User: A glutamate sits among leucines and other charged side chains on a helical face of my target, a bacterial Regulator of ribonuclease activity B domain-containing protein. I have a nanobody to set against it.

Target: MISLQSLHDLFENMRSAPQVDVSARLLWGYFFFGETSEPLELLAEELERLGYTVVRLELTDDEFSYVLHVELIEHHTPQSLFDRNSELEALAAVHEGISYDGMDVGPVS

Starting nanobody: QVQLQESGGGLVQAGGSLRLSCAVSGITGIVAVAYWYRQAPGKQRELVAIILLSGTTDYADSAKGRFTISRDNTKNTVYLQMDNLKPEDTAVYYCNAADTRGSYWGQGTQVTVSS

Co-folded model of the target and the binder:
């Protein structure tokens, strides 16, 4: 799991970049991997109830794993992103064979 | 070892209130996700409420507007405030808590609502 200090460093780097305003609501993506699709389908349903948008659930390009990509439009600080990562990792840990792989961020439009 | 202890159940008249507690011990961090489930005799266990570390919550339709899940991270304790109780709320209530390693169940607490 990404440390709180690493997230502080990430946010400091993003503040220096003109293309992303970290003080705004942004499009945050979250990624999960599994060897089979069924546990990821269950997780996707749970995440939809919690307000996430499911972007895709499909085989990876190498066809050895499935990836679940979900999104939220939200604001984060290093602490709130750390808490988000902790809860997503815990949600994944309820299911056998799934791992939480992390997040990315981009502009809403 | 992680242990969950539910408390606060009991007998209450319809229209009354109860507050359930789930104290989590033996965990090496903070409870990241917590759930309340219930199971009435002869029925399947059903989800009642979920709360995330972020404070995000969700409720079963039968609980919305009457039940409130909350947490105190300094005590690693999760609560279920149940208001306007009805006889159909009669069940054993279980907490389930999850961290990055997996999930853990309590032994349950009985709630009985009389008409």
């Amino acid at each position: 799991m990404i440390s709180l200090q690493s997230l502080h460093d990430l946010f400091e780097n993003m503040r220096s970049a003109p293309q992303v305003d970290v003080s705004a609501r942004l499009l945050w993506g979250y990624f999960f991997f599994g060897e089979t699709s069924e546990p990821l389908e269950l997780l996707a349903e749970e995440l939809e109830r919690l307000g996430y948008t499911v972007v895709r659930l499909e085989l990876t390009d190498d066809e050895f794993s499935y990836v679940l990509h979900v999104e939220l439009i939200e604001h984060h600080t290093p602490q709130s992103l750390f808490d988000r990562n902790s809860e997503l990792e815990a949600l994944a840990a309820v299911h056998e064979g799934i791992s939480y792989d992390g997040m990315d961020v981009g502009p809403v439009s | 070892q992680v242990q969950l202890q539910e408390s606060g159940g009991g007998l209450v008249q319809a229209g009354g209130s109860l507050r359930l507690s789930c104290a989590v011990s033996g965990i090496t961090g903070i409870v990241a996700v917590a759930y309340w489930y219930r199971q009435a005799p002869g029925k399947q266990r059903e989800l009642v409420a979920i709360i995330l570390l972020s404070g995000t919550t969700d409720y079963a339709d039968s609980a919305k507007g009457r039940f409130t899940i909350s947490r105190d991270n300094t005590k690693n304790t999760v609560y279920l405030q149940m208001d306007n109780l009805k006889p159909e709320d009669t069940a054993v209530y279980y907490c389930n808590a999850a961290d990055t390693r997996g999930s853990y169940w309590g032994q349950g607490t009985q709630v009985t609502v009389s008409s």

How should I read the results of mutating it?

Expert: Every structure and outcome here is a computed view of the interface, with nothing measured at the bench. Numbering is sequential along each chain, with no antibody scheme applied. Each mutant is compared with the template, meaning the best design so far.

User: What does Asp99Ser do in the nanobody's CDR3?

Expert: The starting nanobody has no reliable placement on the target, so Asp99 has no known partners. The mutation is expected to reduce affinity. The mutant cannot be placed either, leaving no contacts to explain why.

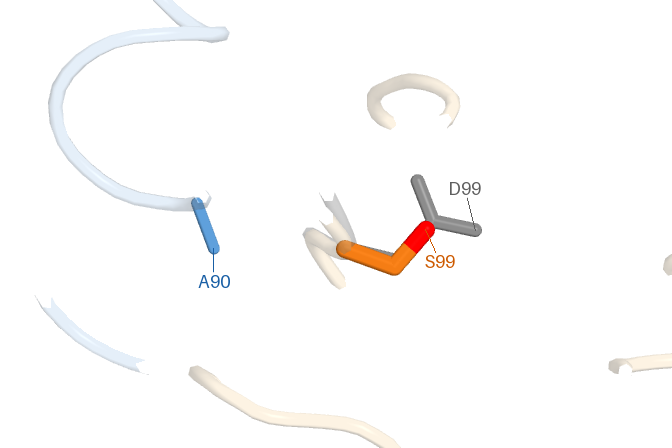
Asp99Ser near target Ala90, with the old side chain in gray, the new one in orange and target residues in blue. Dashes in these pictures mark polar contacts in a single prediction; the text counts only contacts that most of the models share.

User: What about Tyr35Phe/Leu53His?

Expert: These lie in CDR1 and CDR2, again without dependable contacts. Together they are expected to reduce affinity. The binding mode stays uncertain, and the effects of removing a hydroxyl and adding a polar ring cannot be separated.

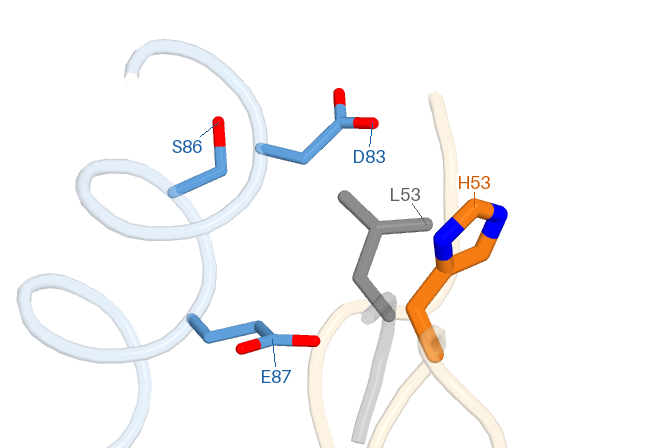
Leu53His with target Asp83, Ser86 and Glu87.

User: And Tyr35Trp alone?

Expert: Tyr35 still has no assignable partner in the template. This mutation is expected to enhance affinity. A credible complex emerges, with Trp35 resting against the target's Val94, so a broader nonpolar surface may help anchor CDR1 there. This mutant becomes the template.

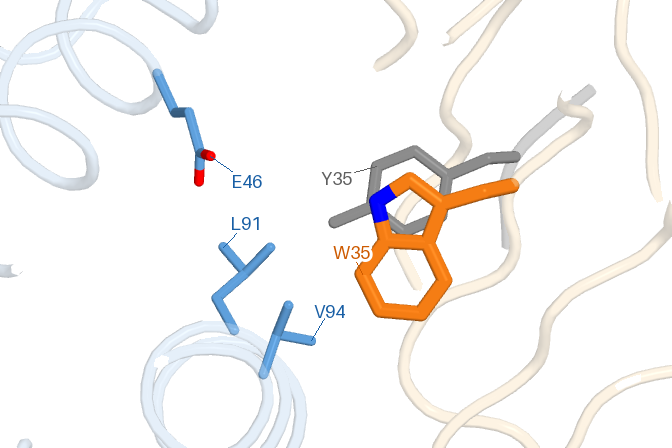
Tyr35Trp with target Glu46, Leu91 and Val94.

User: How does Ala32Asn fare?

Expert: Ala32, in CDR1, lies against the target's Ser86. A large drop in affinity is expected. The nanobody no longer settles into a clear position, perhaps because a bigger, polar side chain fits poorly so close to the helix.

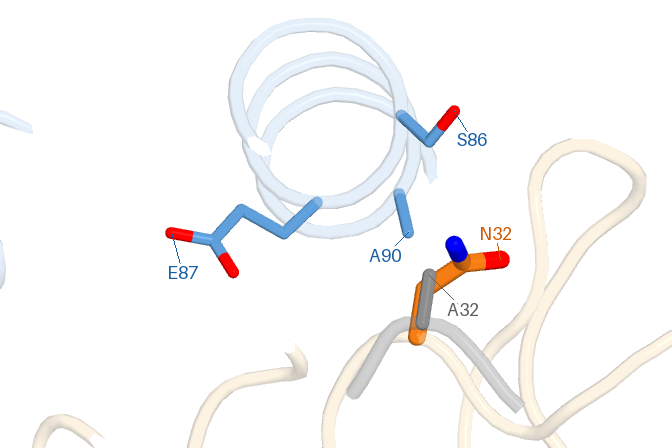
Ala32Asn with target Ser86, Glu87 and Ala90.

User: What happens with Ala98Trp/Asp99Leu?

Expert: Both CDR3 residues only graze the target's Ala90. The pair is expected to reduce affinity, and the docking becomes uncertain. The added bulk may crowd the helix, though neither mutation can be blamed individually.

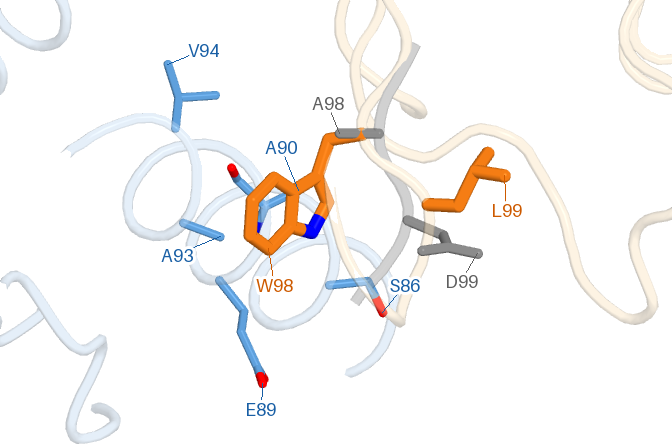
Ala98Trp/Asp99Leu laid onto the earlier design's pose, with target Ser86, Glu89, Ala90, Ala93 and Val94.

User: And Leu52Met in CDR2?

Expert: Leu52 nestles among the target's Leu50, Glu87 and Leu91. Methionine is expected to enhance affinity. It keeps Leu50 and Glu87 but loses Leu91, so the contacts alone don't explain the gain, although a flexible, unbranched chain may fit more comfortably. Met52 joins Trp35 in the template.

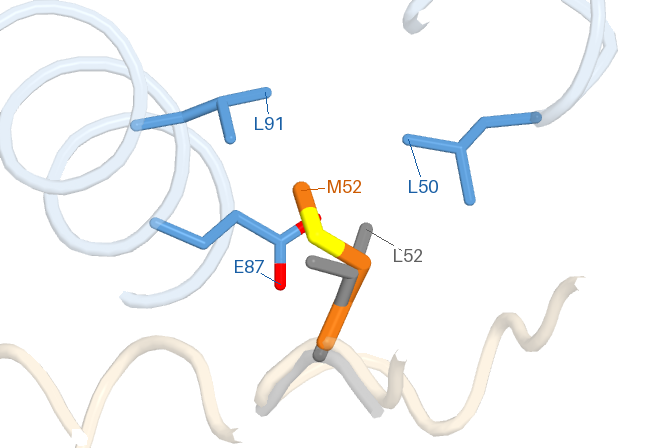
Leu52Met with target Leu50, Glu87 and Leu91.

User: What does Ser54Asn do?

Expert: Ser54, in CDR2, hydrogen-bonds to the target's Arg84 and Glu87, and its backbone also bonds to Glu87. The mutation is expected to reduce affinity sharply. No trustworthy arrangement remains. Asparagine can form hydrogen bonds too, but its longer amide probably cannot reproduce the geometry of a short hydroxyl.

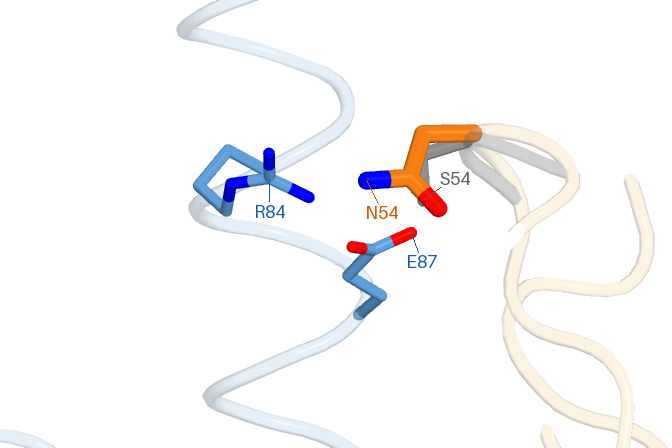
Ser54Asn laid onto the earlier design's pose, with target Arg84 and Glu87.

User: What about Thr56Asn?

Expert: Thr56, also in CDR2, leans on the target's Leu50. On this template, the change is expected to reduce affinity. Asn56 trades that packing for a hydrogen bond to the Leu50 backbone, which may not make up for the lost nonpolar contact.

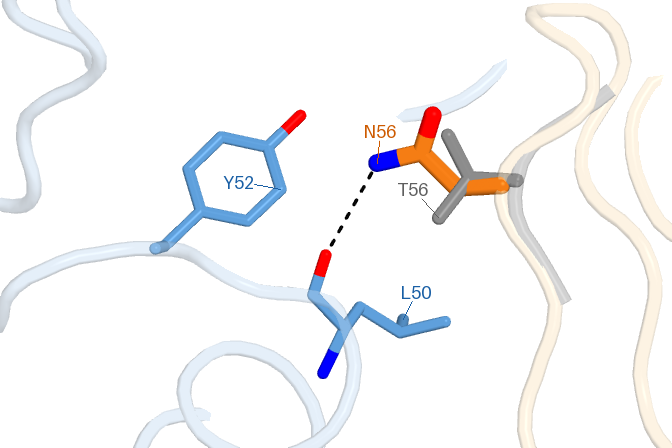
Thr56Asn with target Leu50 and Tyr52.

User: And the combination Ser54Thr/Thr56Asn?

Expert: In the template, Ser54 bonds to the target's Arg84 and Glu87, while Thr56 touches Leu50. Lower affinity is expected for this pair. Thr54 preserves the hydrogen bonds and presses against Asp83, Arg84 and Glu87. Asn56 bonds to Arg84 and the Leu50 backbone, and the nanobody's Met52 reaches Leu91.

These extra contacts don't account for the decline. Asn56 is also unfavorable alone, so threonine is not necessarily responsible.

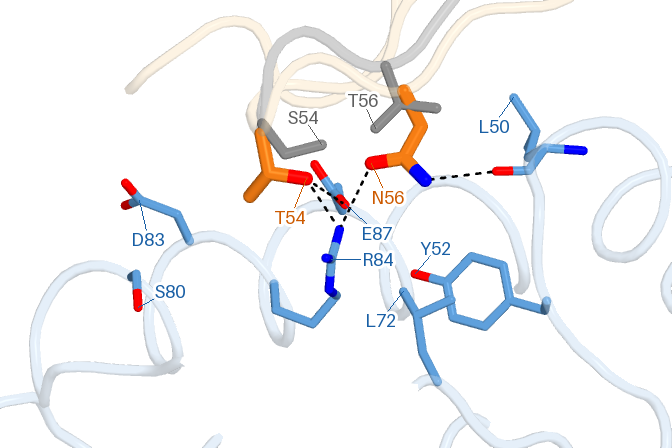
Ser54Thr/Thr56Asn with target residues including Leu50, Asp83, Arg84 and Glu87.

User: How does Thr100Arg fare?

Expert: Thr100, in CDR3, touches Met1 in a loop of the target. Arginine is expected to reduce affinity greatly, and the complex loses its defined arrangement. Although the target's Glu89 is nearby, a long, charged chain may not fit where the compact threonine sits.

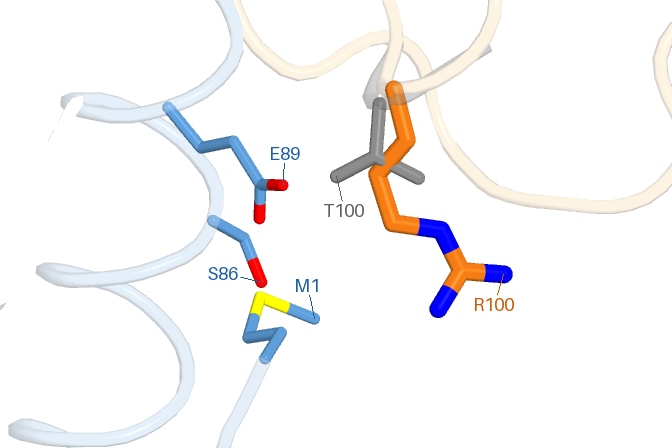
Thr100Arg with target Met1, Ser86 and Glu89.

User: What happens with Trp35Ile/Ser103Ala?

Expert: Trp35 rests on the target's Val94, which Ser103 in CDR3 just brushes. The two mutations are expected to enhance affinity. Ile35 and Ala103 both pack against Val94. Elsewhere, the nanobody's Val33 and Ala98 gain contact with Ala90, and Met52 with Leu91.

Compact nonpolar side chains may let the surfaces draw closer, though the credit belongs to the pair. Both enter the template.

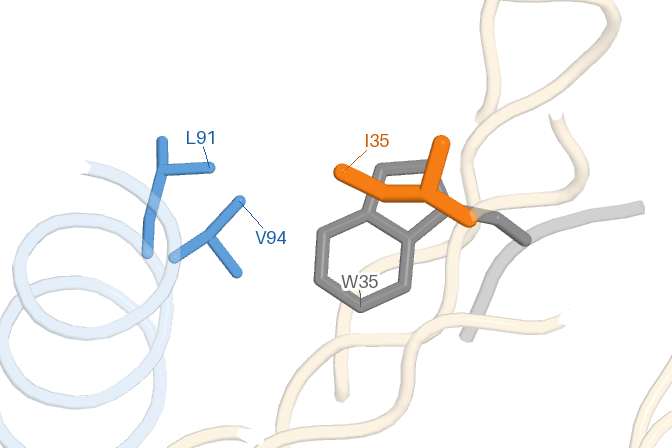
Trp35Ile with target Leu91 and Val94.

User: What about Thr56Asn/Asn96Leu?

Expert: Thr56 lies against the target's Leu50, and Asn96 in CDR3 makes only glancing contact with Val94. Higher affinity is expected here. Leu96 settles against Val94, Asn56 both packs against Leu50 and bonds to its backbone, and the nanobody's Ala32 picks up Ser86.

Leucine plausibly suits the nonpolar valine better than an amide does. However, it is not tested alone, and Asn56 now keeps the packing it lacks on the earlier template, so either could contribute. Both are carried forward.

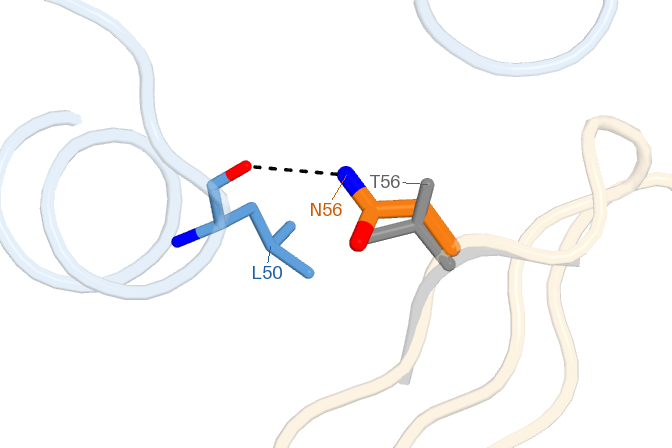
Thr56Asn with target Leu50.

User: And Ala32Gln/Asp99Gly?

Expert: Ala32 sits against the target's Ser86 and Glu87, while Asp99 skims Ala90 and Ala93. This mutant is expected to reduce affinity by a wide margin. Gln32 keeps both partners, adds Ala90 and bonds to the Glu87 backbone, while Gly99 only brushes Ala90.

Elsewhere, the nanobody's Val33 loses Glu87, Leu53 loses Asp83 and Thr100 loses Met1. Glutamine may wedge the surfaces apart, which would fit the Ala32Asn result, but glycine could also loosen CDR3.

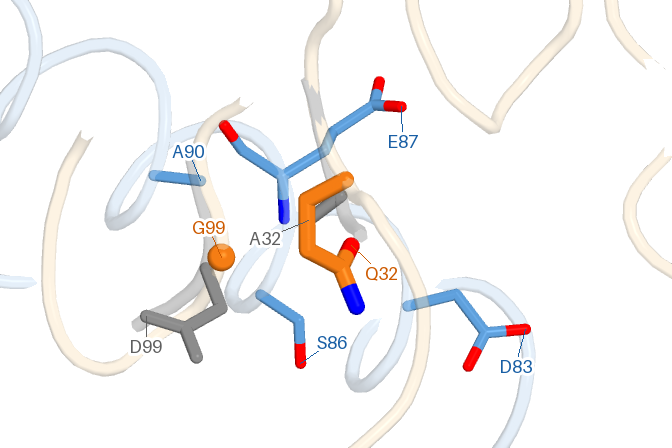
Ala32Gln/Asp99Gly with target Asp83, Ser86, Glu87 and Ala90.

User: What does Tyr59Phe do?

Expert: Tyr59, in CDR2, hydrogen-bonds through its backbone to the target's Arg49. The mutation is expected to leave affinity about the same. Phe59 keeps that bond, which needs no side-chain hydroxyl, though the nanobody's Ala32 slips off Ser86. The template retains tyrosine.

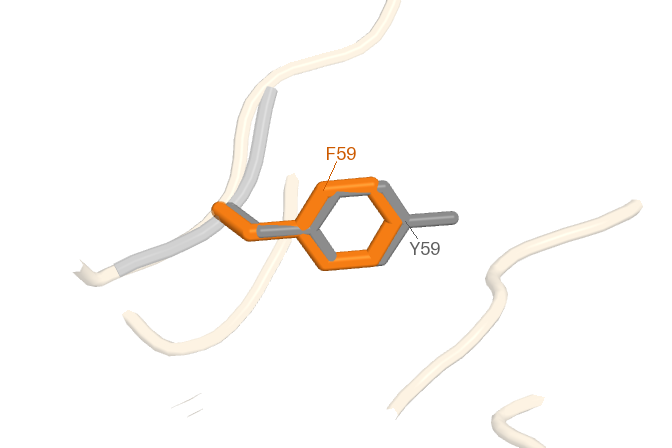
Tyr59Phe, with no target residue close enough to be drawn.

User: How does Ala98Asp fare?

Expert: Ala98, in CDR3, fits against the target's Ala90. A steep fall in affinity is expected, and the nanobody can no longer be placed with confidence. Burying a carboxylate against a nonpolar patch is probably costly, and the target's nearby Glu89 may repel it.

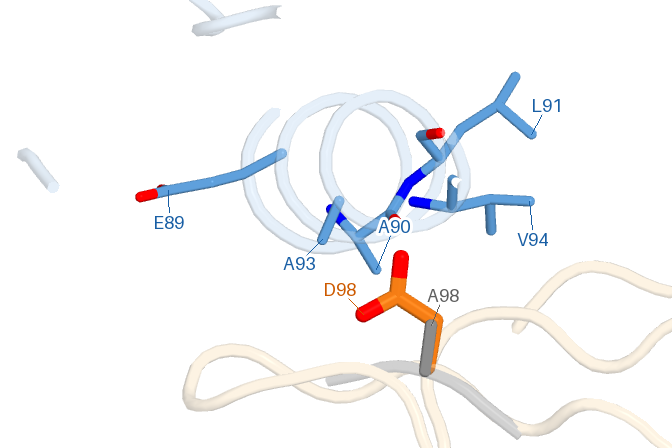
Ala98Asp laid onto the earlier design's pose, with target Glu89, Ala90, Leu91, Ala93 and Val94.

User: And Asp58Glu?

Expert: Asp58, in CDR2, lies against the target's Arg49 and forms a salt bridge with it. Lengthening it is expected to reduce affinity. Glu58 keeps both interactions and also touches Leu50, while the nanobody's Ala32 loses Ser86. The extra methylene may shift the fit, but the contacts offer no firm explanation.

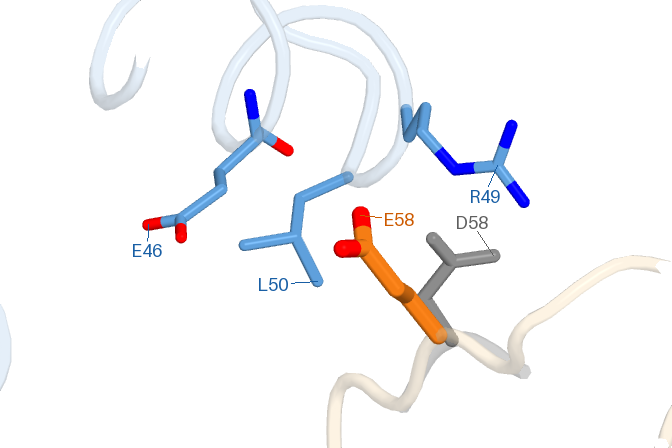
Asp58Glu with target Glu46, Arg49 and Leu50.

User: Which design is best overall?

Expert: It is the template carrying Tyr35Ile/Leu52Met/Thr56Asn/Asn96Leu/Ser103Ala. It has a confidently modelled interface and is expected to bind far better than the starting nanobody.

Final nanobody: QVQLQESGGGLVQAGGSLRLSCAVSGITGIVAVAIWYRQAPGKQRELVAIIMLSGNTDYADSAKGRFTISRDNTKNTVYLQMDNLKPEDTAVYYCLAADTRGAYWGQGTQVTVSS

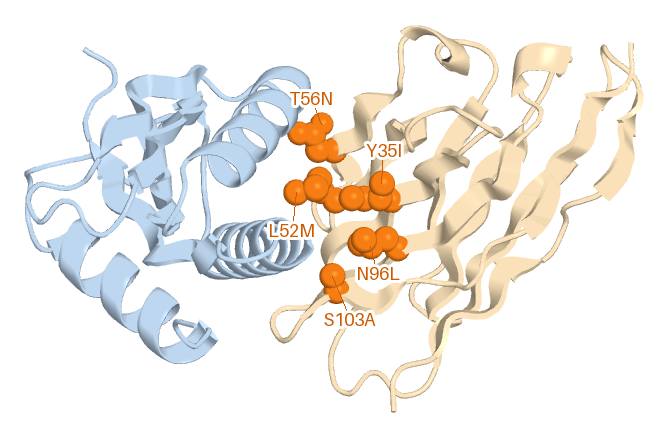
The whole final complex, with the target in pale blue, the nanobody in pale orange and the side chains that differ from the start as orange spheres.

User: So what does this target want from a binder?

Expert: The predictions favor nonpolar cover for the target's Ala90, Leu91 and Val94. The nanobody's Ile35, Leu96 and Ala103 gather around Val94, Ala98 meets Ala90, and Val33 spans Glu87, Ala90 and Leu91. A flexible Met52 lies across Leu50, Glu87 and Leu91.

Beside that patch, they favor short polar groups. The target's Glu87 takes hydrogen bonds from Ser54 and the backbones of Leu53 and Ser54, and Ser54 also bonds to Arg84. The target's Arg49 pairs with Asp58 and framework Asp61 and bonds to the Tyr59 backbone, despite the like charge of the nanobody's Lys64 nearby. Asn56 bonds to the target's Leu50 backbone, but is favored only in the mutant that also brings Leu96.

Where the nanobody approaches the helix closely, the predictions favor staying small, with alanine at 32 and 98, serine at 54 and threonine at 100. They argue against larger amides at 32 or 54, a negative charge at 98, arginine at 100 and a longer acid at 58, and no tested mutant that replaces Asp99 helps. Added contacts alone are a poor guide, since several mutants gain them while predicted affinity falls.